# Side-chain choices in a nanobody designed against PglB

The target was PglB from Lachnospiraceae, possibly a single domain of it: MERLLILGAGQYGTVAKETAEAMGIFDEINFLDDSSENAVGKIEDIEKLDYSAAFVAIGNPDVRERLSVLIGDRKLATLIHPKALVMPSAVIGAGSIVEAGAIVCSNVTIGRATIVMSNAVVGHDAKVGNYCQLKYSSSIGERTKIPDKTKVECNVVWSE

The starting binder was a nanobody (VHH): QVQLQESGGGLVQAGGSLRLSCAASGRTSGLHSTAWFRQTPGKEREFVAAIFSGGDITLYADSVKGRLTISRGNAKNTVSLQMNVLKPDDTAVYYCAASVLGPYDLESYWGQGTQVTVSS

Structure prediction before any mutation:
Amino acid sequence: MERLLILGAGQYGTVAKETAEAMGIFDEINFLDDSSENAVGKIEDIEKLDYSAAFVAIGNPDVRERLSVLIGDRKLATLIHPKALVMPSAVIGAGSIVEAGAIVCSNVTIGRATIVMSNAVVGHDAKVGNYCQLKYSSSIGERTKIPDKTKVECNVVWSE
Amino acid sequence: QVQLQESGGGLVQAGGSLRLSCAASGRTSGLHSTAWFRQTPGKEREFVAAIFSGGDITLYADSVKGRLTISRGNAKNTVSLQMNVLKPDDTAVYYCAASVLGPYDLESYWGQGTQVTVSS
Repeated sequence: MERLLILGAGQYGTVAKETAEAMGIFDEINFLDDSSENAVGKIEDIEKLDYSAAFVAIGNPDVRERLSVLIGDRKLATLIHPKALVMPSAVIGAGSIVEAGAIVCSNVTIGRATIVMSNAVVGHDAKVGNYCQLKYSSSIGERTKIPDKTKVECNVVWSE
Repeated sequence: QVQLQESGGGLVQAGGSLRLSCAASGRTSGLHSTAWFRQTPGKEREFVAAIFSGGDITLYADSVKGRLTISRGNAKNTVSLQMNVLKPDDTAVYYCAASVLGPYDLESYWGQGTQVTVSS
């Protein structure tokens, strides 16, 4: 049985849940959240729960880092929508999400717990750091390096 | 585990055609993408074409657009690369690669490669 816990039941939690549902590989998907009635428990309760994988659906990169470290790479889910285009030569770090319509080109490295939103494009051989957020329709130039905890705004082209 | 086996390589004269095939076997549920890469001695491996299981979307390198076509093969879990109007510059070892979705990661697999040689 594959049980996914999504930390954060806000708007991004819904996006993460929909992505995980589309992947079709989880038997149960539940939220943890400190204030939402849609959650099965608080984020701090994760140690008391049985689960196979966890995903941190929280935008703030420092919070996402702290929770990702708590969970550990072996249990961080990597969520890749079936309608995303991820090349076989790309490497996607633990805890990251690649939303529907995003494109991750050849030889790209995406760091830990990084969010790649719909219609974002990461050009070939780019290296995107940990805990980044590439927002809707953003573009990362080929061979470009993006530092950890960088937010690339919607429709922004970032190249070296 | 997933194993990829390329076939269809060989020697052909310039202007000719070849059809490469990539067969995936083993634990193939969750196949996300299959792509062809090529490599000449002394150069880095370069992307050629990809096909994605979500809607059969295809992508091509600019250098091969209009001459090479990636498609699903007739046999289960096969992908073909039709190569037309071949040039000496297309000479390379062609590798099949695939990515497979799992609950924890996206796993990448590579074939052994098949030689394509285009003579003048």

The site centred on a target loop running from Ile80 to Ser89, with a neighbouring patch around Glu2, Ile25, Ser52 and Thr78. The nanobody approached it with its CDR loops and part of its framework. Residues are numbered sequentially along each chain, without an antibody numbering scheme.

Nothing here was measured; every structure and every effect on binding is a prediction. Each round made one substitution in the reference, the best design up to that point.

## 1. Phenylalanine in place of Tyr104

Tyr104, in the binder's CDR3, hydrogen-bonded to the target's Glu2 and Ser52 backbone and lay against Ser52 and Ala53, while its own backbone bonded to Thr78. With phenylalanine here, predicted affinity was sharply lowered relative to the starting design, which remained the reference.

The variant could not be placed reliably on the target. Phenylalanine keeps the ring but lacks the hydroxyl, so the loop as it then stood may have relied on that polar anchor.

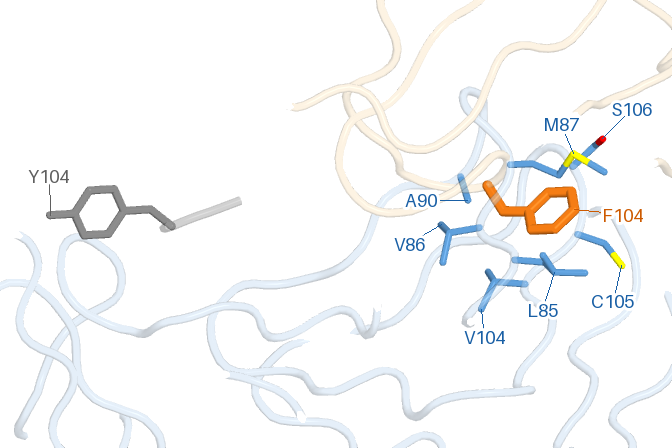
Phenylalanine in place of Tyr104, with the variant laid onto the earlier pose, showing the old side chain in gray, the new one in orange and target residues including Leu85, Val86 and Met87 in blue. These views use one predicted model apiece and draw its polar contacts as dashes; a bond that most other predictions lack is treated as absent in the text.

## 2. Glycine in place of Asp105

Asp105 of CDR3 only grazed the target's Thr78. In the glycine variant, the modelled bond with the target was much stronger, and this design became the reference.

Gly105 made only glancing contact with Thr78 and Ile80. Elsewhere, the binder's Leu101 gained contact with the target's Pro82, and Tyr104 lost its backbone bond to Thr78. Removing an unpartnered charge, or allowing backbone angles that aspartate disfavours, may have let the loop settle better.

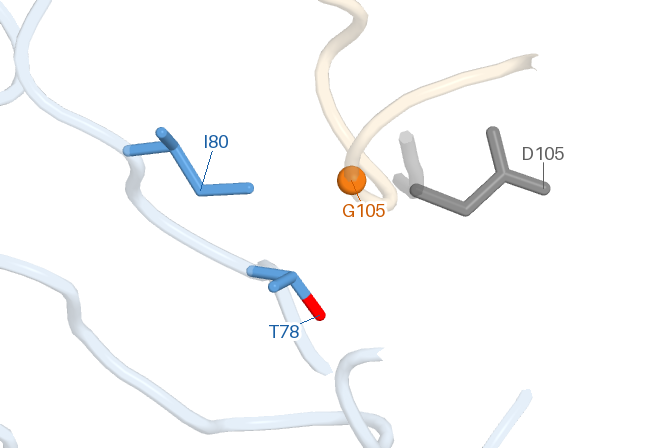
Glycine in place of Asp105, with the target's Thr78 and Ile80.

## 3. Threonine in place of Gly102

Gly102, also in CDR3, lightly brushed the target's Met23, Ile25 and Thr78. The binder was modified with threonine here, and its predicted affinity rose. The substitution was carried forward alongside Gly105.

Thr102 touched the same residues just as lightly, so its own contacts did not explain the gain. The binder's Pro103 came to rest on the target's Glu2, while Tyr104 lost a contact with Lys75. A branched side chain may have steadied the loop.

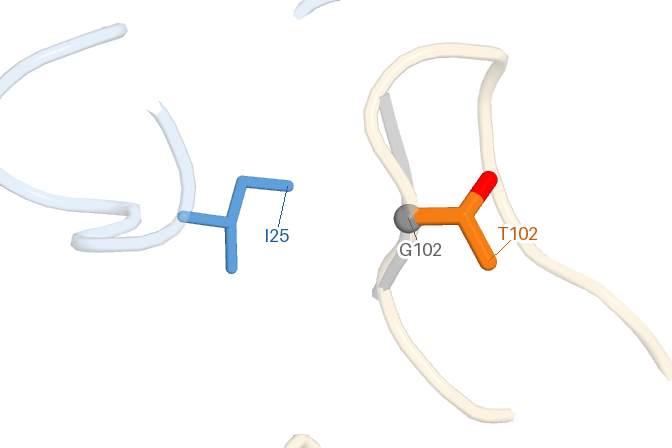
Threonine in place of Gly102, with the target's Ile25.

## 4. Phenylalanine in place of Tyr104

In the current reference, the binder's Tyr104 bonded to the target's Ser52 backbone, lay on Ala53 and again made a backbone bond to Thr78. In terms of predicted binding, phenylalanine was neither a clear gain nor a clear loss, and tyrosine was kept.

Phe104 lost the hydrogen bonds but nestled against Ala53, Lys75 and Leu76. The altered loop apparently let nonpolar contact compensate. The contrast with round 1 showed that a substitution's effect can depend on its neighbours.

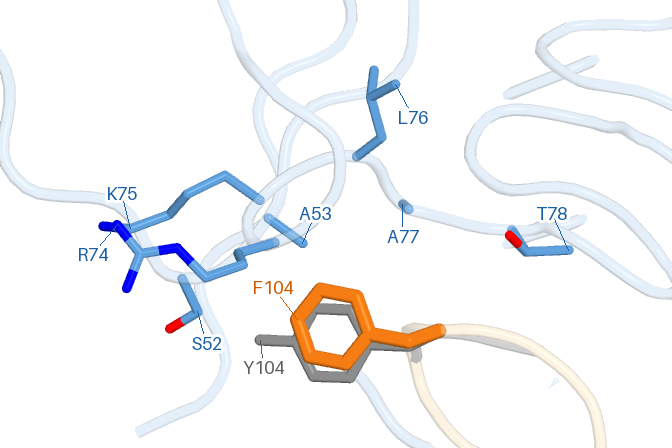
Phenylalanine in place of Tyr104, with target residues including Ser52, Ala53, Lys75 and Leu76.

## 5. Isoleucine in place of Ser108

Ser108, near the end of CDR3, hydrogen-bonded to the backbone of the target's Pro88. With isoleucine there, computed affinity was lowered relative to the reference, which stood.

Ile108 made no lasting contact with the target. The binder's His32, Ser33 and Phe37 also lost their packing against Val86, Pro88 and Ser89, respectively. Isoleucine has no hydroxyl to offer a backbone carbonyl, and losing that tie probably loosened the surrounding fit.

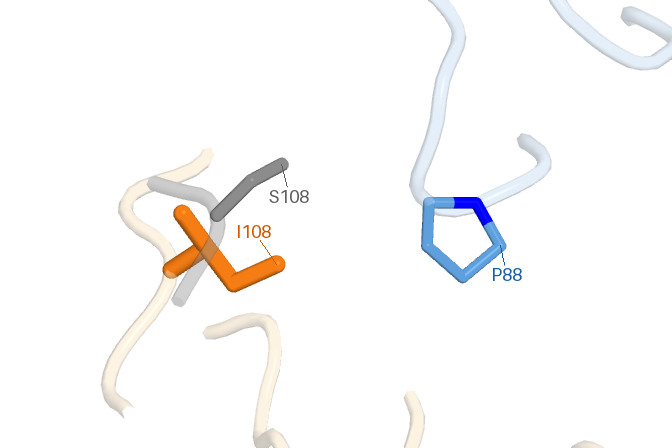
Isoleucine in place of Ser108, with the target's Pro88.

## 6. Arginine in place of Ser33

Ser33 of CDR1 sat against the target's Pro88. In the arginine variant, the bond with the target was predicted to be far weaker, and serine stayed.

No dependable binding pose emerged. A long, charged side chain probably could not fit where a small one had met this uncharged stretch of the target.

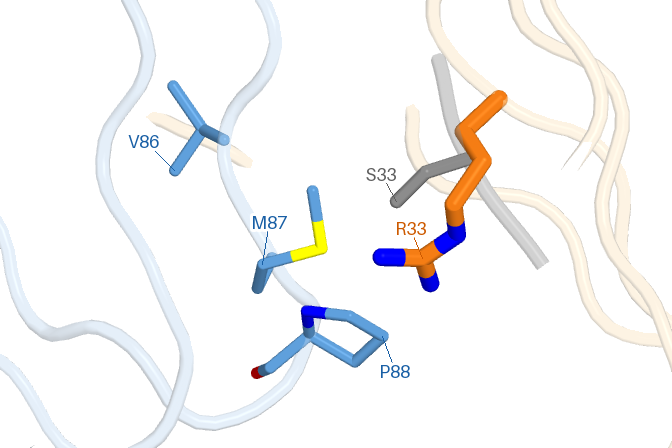
Arginine in place of Ser33, with the target's Val86, Met87 and Pro88.

## 7. Threonine in place of Ser108

The binder's Ser108 was tied to the backbone of the target's Pro88 by a hydrogen bond. Threonine was introduced, and predicted affinity held about steady, leaving the reference unchanged.

Thr108 preserved the bond and added packing against Pro88. Threonine and isoleucine both branch at the beta carbon, so comparison with round 5 suggested that branching was tolerable and the hydroxyl was what mattered.

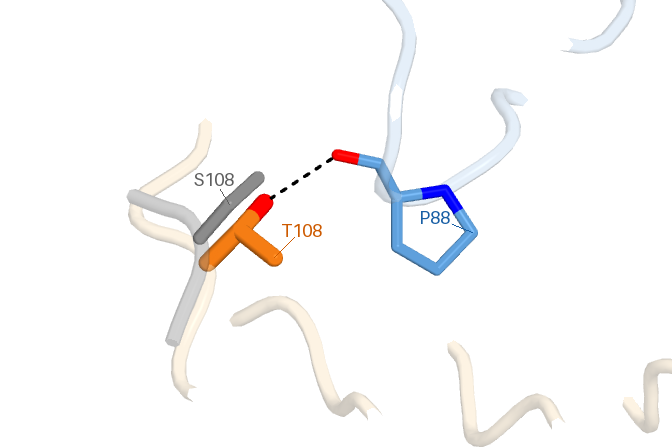
Threonine in place of Ser108, with the target's Pro88.

## 8. Leucine in place of Ala35

Ala35 of CDR1 rested its methyl group on the target's Pro88. For modelled binding, leucine was a large step backward from the reference and was not adopted.

Leu35 still touched Pro88, and the binder's Leu101 reached the target's Met23, but His32, Ser33 and Phe37 lost their packing on Val86, Pro88 and Ser89. The larger side chain likely acted as a wedge, holding its neighbours off the target.

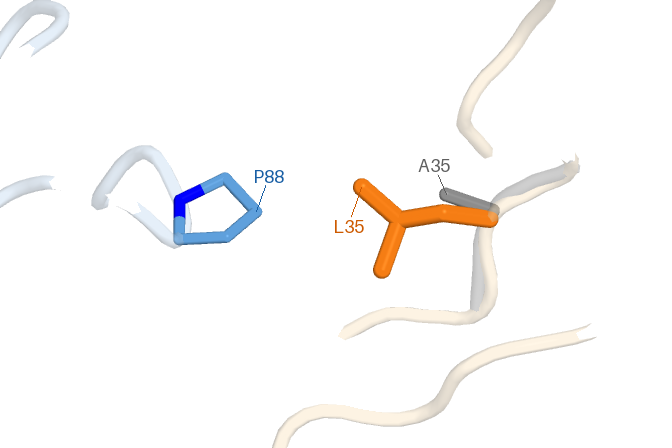
Leucine in place of Ala35, with the old binder laid onto the new pose and the target's Pro88 drawn.

## 9. Valine in place of Leu106

Leu106 of CDR3 spanned the target's Ile80 and Val86. With valine, expected affinity was lowered, and the reference kept leucine.

Val106 retained contact with Ile80 but no longer reached Val86. Both side chains are hydrophobic, so the shorter one probably left part of this nonpolar surface uncovered.

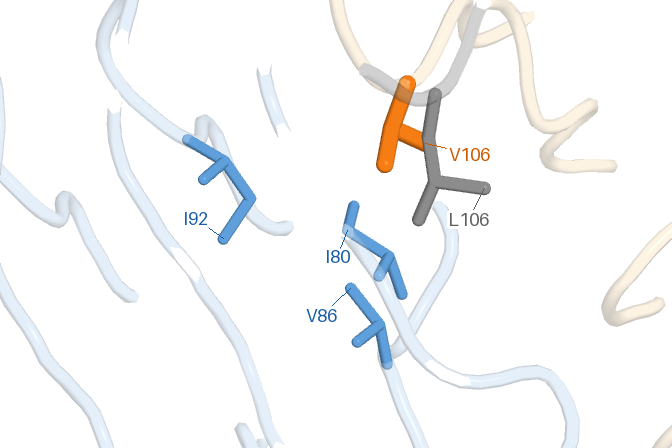
Valine in place of Leu106, with the target's Ile80, Val86 and Ile92.

## 10. Leucine in place of His32

His32 of CDR1 hydrogen-bonded to the target's backbone at Ala84 and Val86 and also leaned on Val86. In the leucine variant, the computed bond with the target was far weaker, so histidine remained.

The variant had no trustworthy pose. Leucine offers comparable bulk but no polar groups, which would presumably leave the target's backbone without its partner.

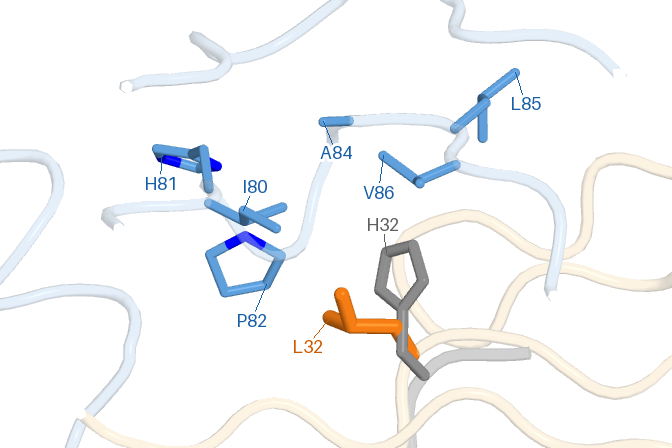
Leucine in place of His32, with target residues including Pro82, Ala84 and Val86.

## 11. Methionine in place of Phe52

Phe52 of CDR2 covered the target's Leu85, Val86 and Met87. The binder received methionine here, and its predicted affinity fell steeply. The reference was unchanged.

Met52 touched only Leu85. The binder's Leu59 also picked up Leu85, but His32 lost its bond and packing with Val86, and Ser33 came off Pro88. A flexible chain seemed a poor replacement for a broad, rigid ring that may also have supported CDR1.

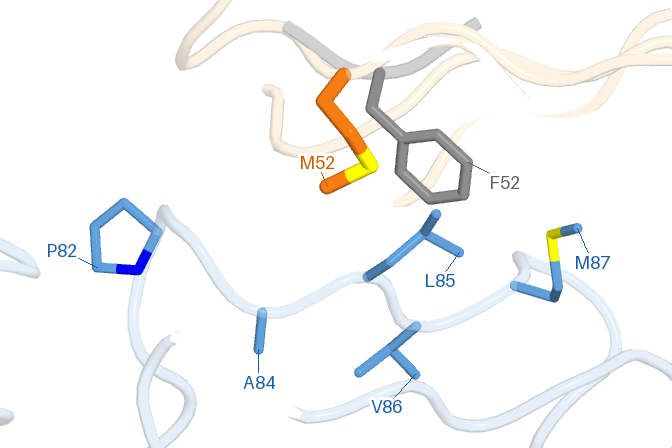
Methionine in place of Phe52, with target residues including Leu85, Val86 and Met87.

## 12. Threonine in place of Leu101

Leu101 of CDR3 lay against the target's Ile80 and Pro82. In terms of predicted binding, threonine was an improvement, and this variant, still carrying Thr102 and Gly105, became the reference.

Thr101 kept Ile80 but gave up Pro82, while the binder's Tyr104 gained packing against the target's Ser52. These contacts did not clearly account for the gain, though a smaller, more polar residue may have let the loop seat better.

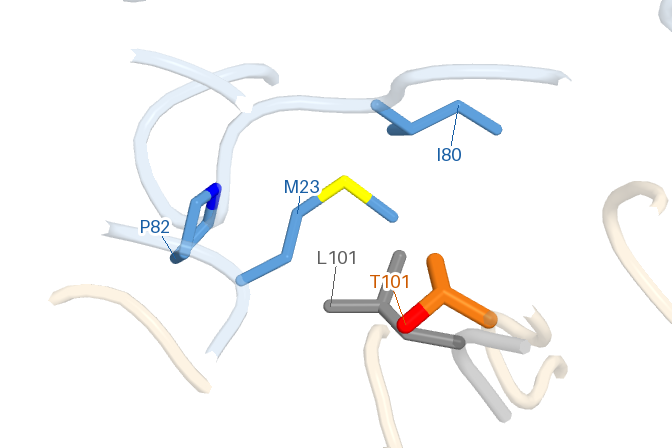
Threonine in place of Leu101, with the target's Met23, Ile80 and Pro82.

## 13. Methionine in place of Phe52

In the new reference, the binder's Phe52 still lay across the target's Leu85, Val86 and Met87. With methionine, modelled affinity was greatly lowered, and phenylalanine was retained.

Met52 again reached only Leu85. The binder's His32 gained Pro82 and Leu59 gained Met87, but Ser33 lost Pro88 and Ile57 lost Leu85. The same result in both backgrounds supported the inference that the ring's breadth mattered.

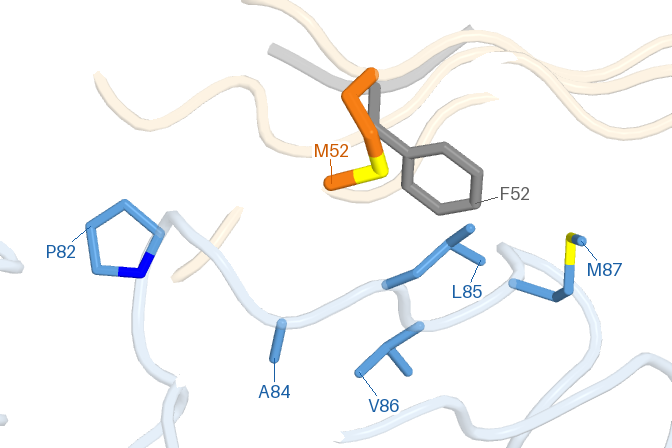
Methionine in place of Phe52 in the Thr101 background, with target residues including Leu85, Val86 and Met87.

## 14. Glutamine in place of Ser99

Ser99 of CDR3 abutted the target's Pro88. In the glutamine variant, the bond with the target was expected to be much weaker, and the reference stood.

Gln99 still met Pro88, and the binder's Leu59 and Tyr104 gained contacts with Met87 and Lys75, respectively. However, His32 and Ser33 lost their bonds to the target's Val86 backbone, and His32 its packing there. The extra length probably displaced CDR1.

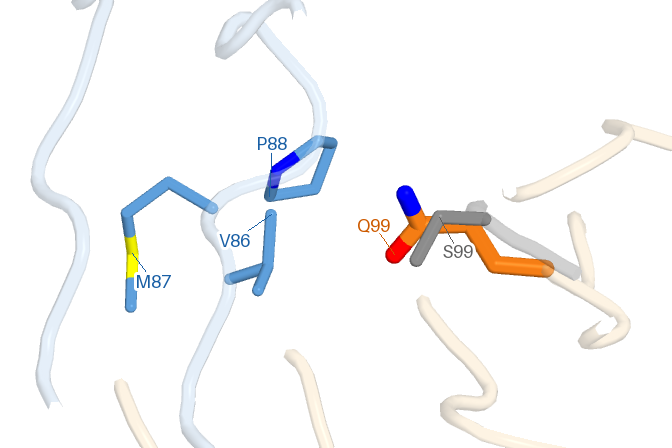
Glutamine in place of Ser99, with the target's Val86, Met87 and Pro88.

## 15. Tyrosine in place of His32

The binder's His32 bonded to the target's Ala84 and Val86 backbone and rested on Val86. Tyrosine was installed, and predicted affinity fell, so histidine was kept.

Tyr32 preserved those interactions and added Ile80 and Pro82. The binder's Phe37, Leu59 and Tyr104 gained contacts too, but Ser33 lost its bond to Val86 and its contact with Pro88, and Ala50 lost Met87. Retaining hydrogen bonds plausibly made tyrosine less damaging than leucine, while its larger ring disturbed its neighbours.

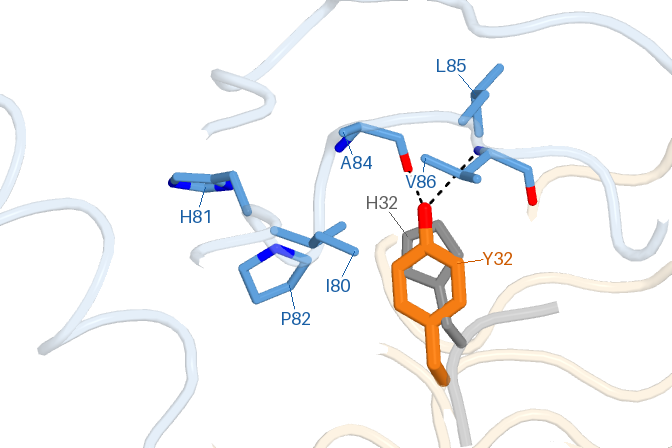
Tyrosine in place of His32, with target residues including Ile80, Pro82, Ala84 and Val86.

## The final design and what the target favoured

The best design came from round 12 and carried Thr101, Thr102 and Gly105. It had a confidently modelled interface and was predicted to bind far better than the start.

Its sequence was: QVQLQESGGGLVQAGGSLRLSCAASGRTSGLHSTAWFRQTPGKEREFVAAIFSGGDITLYADSVKGRLTISRGNAKNTVSLQMNVLKPDDTAVYYCAASVTTPYGLESYWGQGTQVTVSS

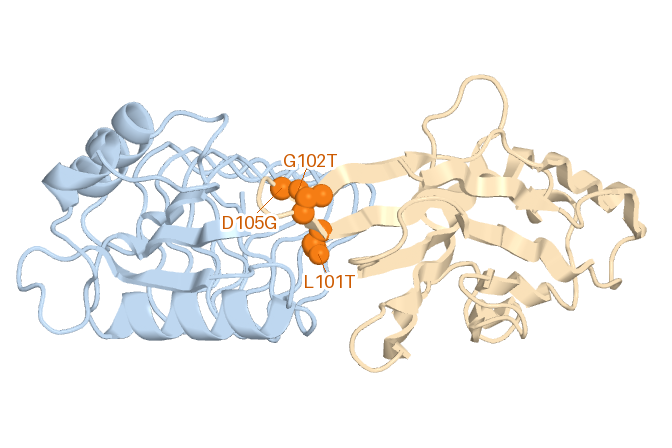
The whole final complex, with the target in pale blue, the binder in pale orange and the side chains that differ from the start as orange spheres.

The predictions favoured a close fit to the target's Ala84 to Ser89 stretch. Its backbone called for polar partners on the binder: histidine at 32, serine at 33, and serine or threonine at 108. Around the target's Pro88 they favoured the small Ser33, Ala35 and Ser99. The nonpolar surface was best covered by the binder's Phe52 over Leu85 to Met87, and by Leu106 across Ile80 and Val86.

All the predicted gains came from CDR3 positions at the margin of this core, with threonine at 101 and 102 and glycine at 105. Tyrosine was the safer choice at 104, where phenylalanine was tolerated only after the loop had changed. The predictions argued against adding bulk around Pro88, trimming the hydrophobic side chains at 52 and 106, and removing the core's partners for the target backbone, even when new contacts appeared elsewhere.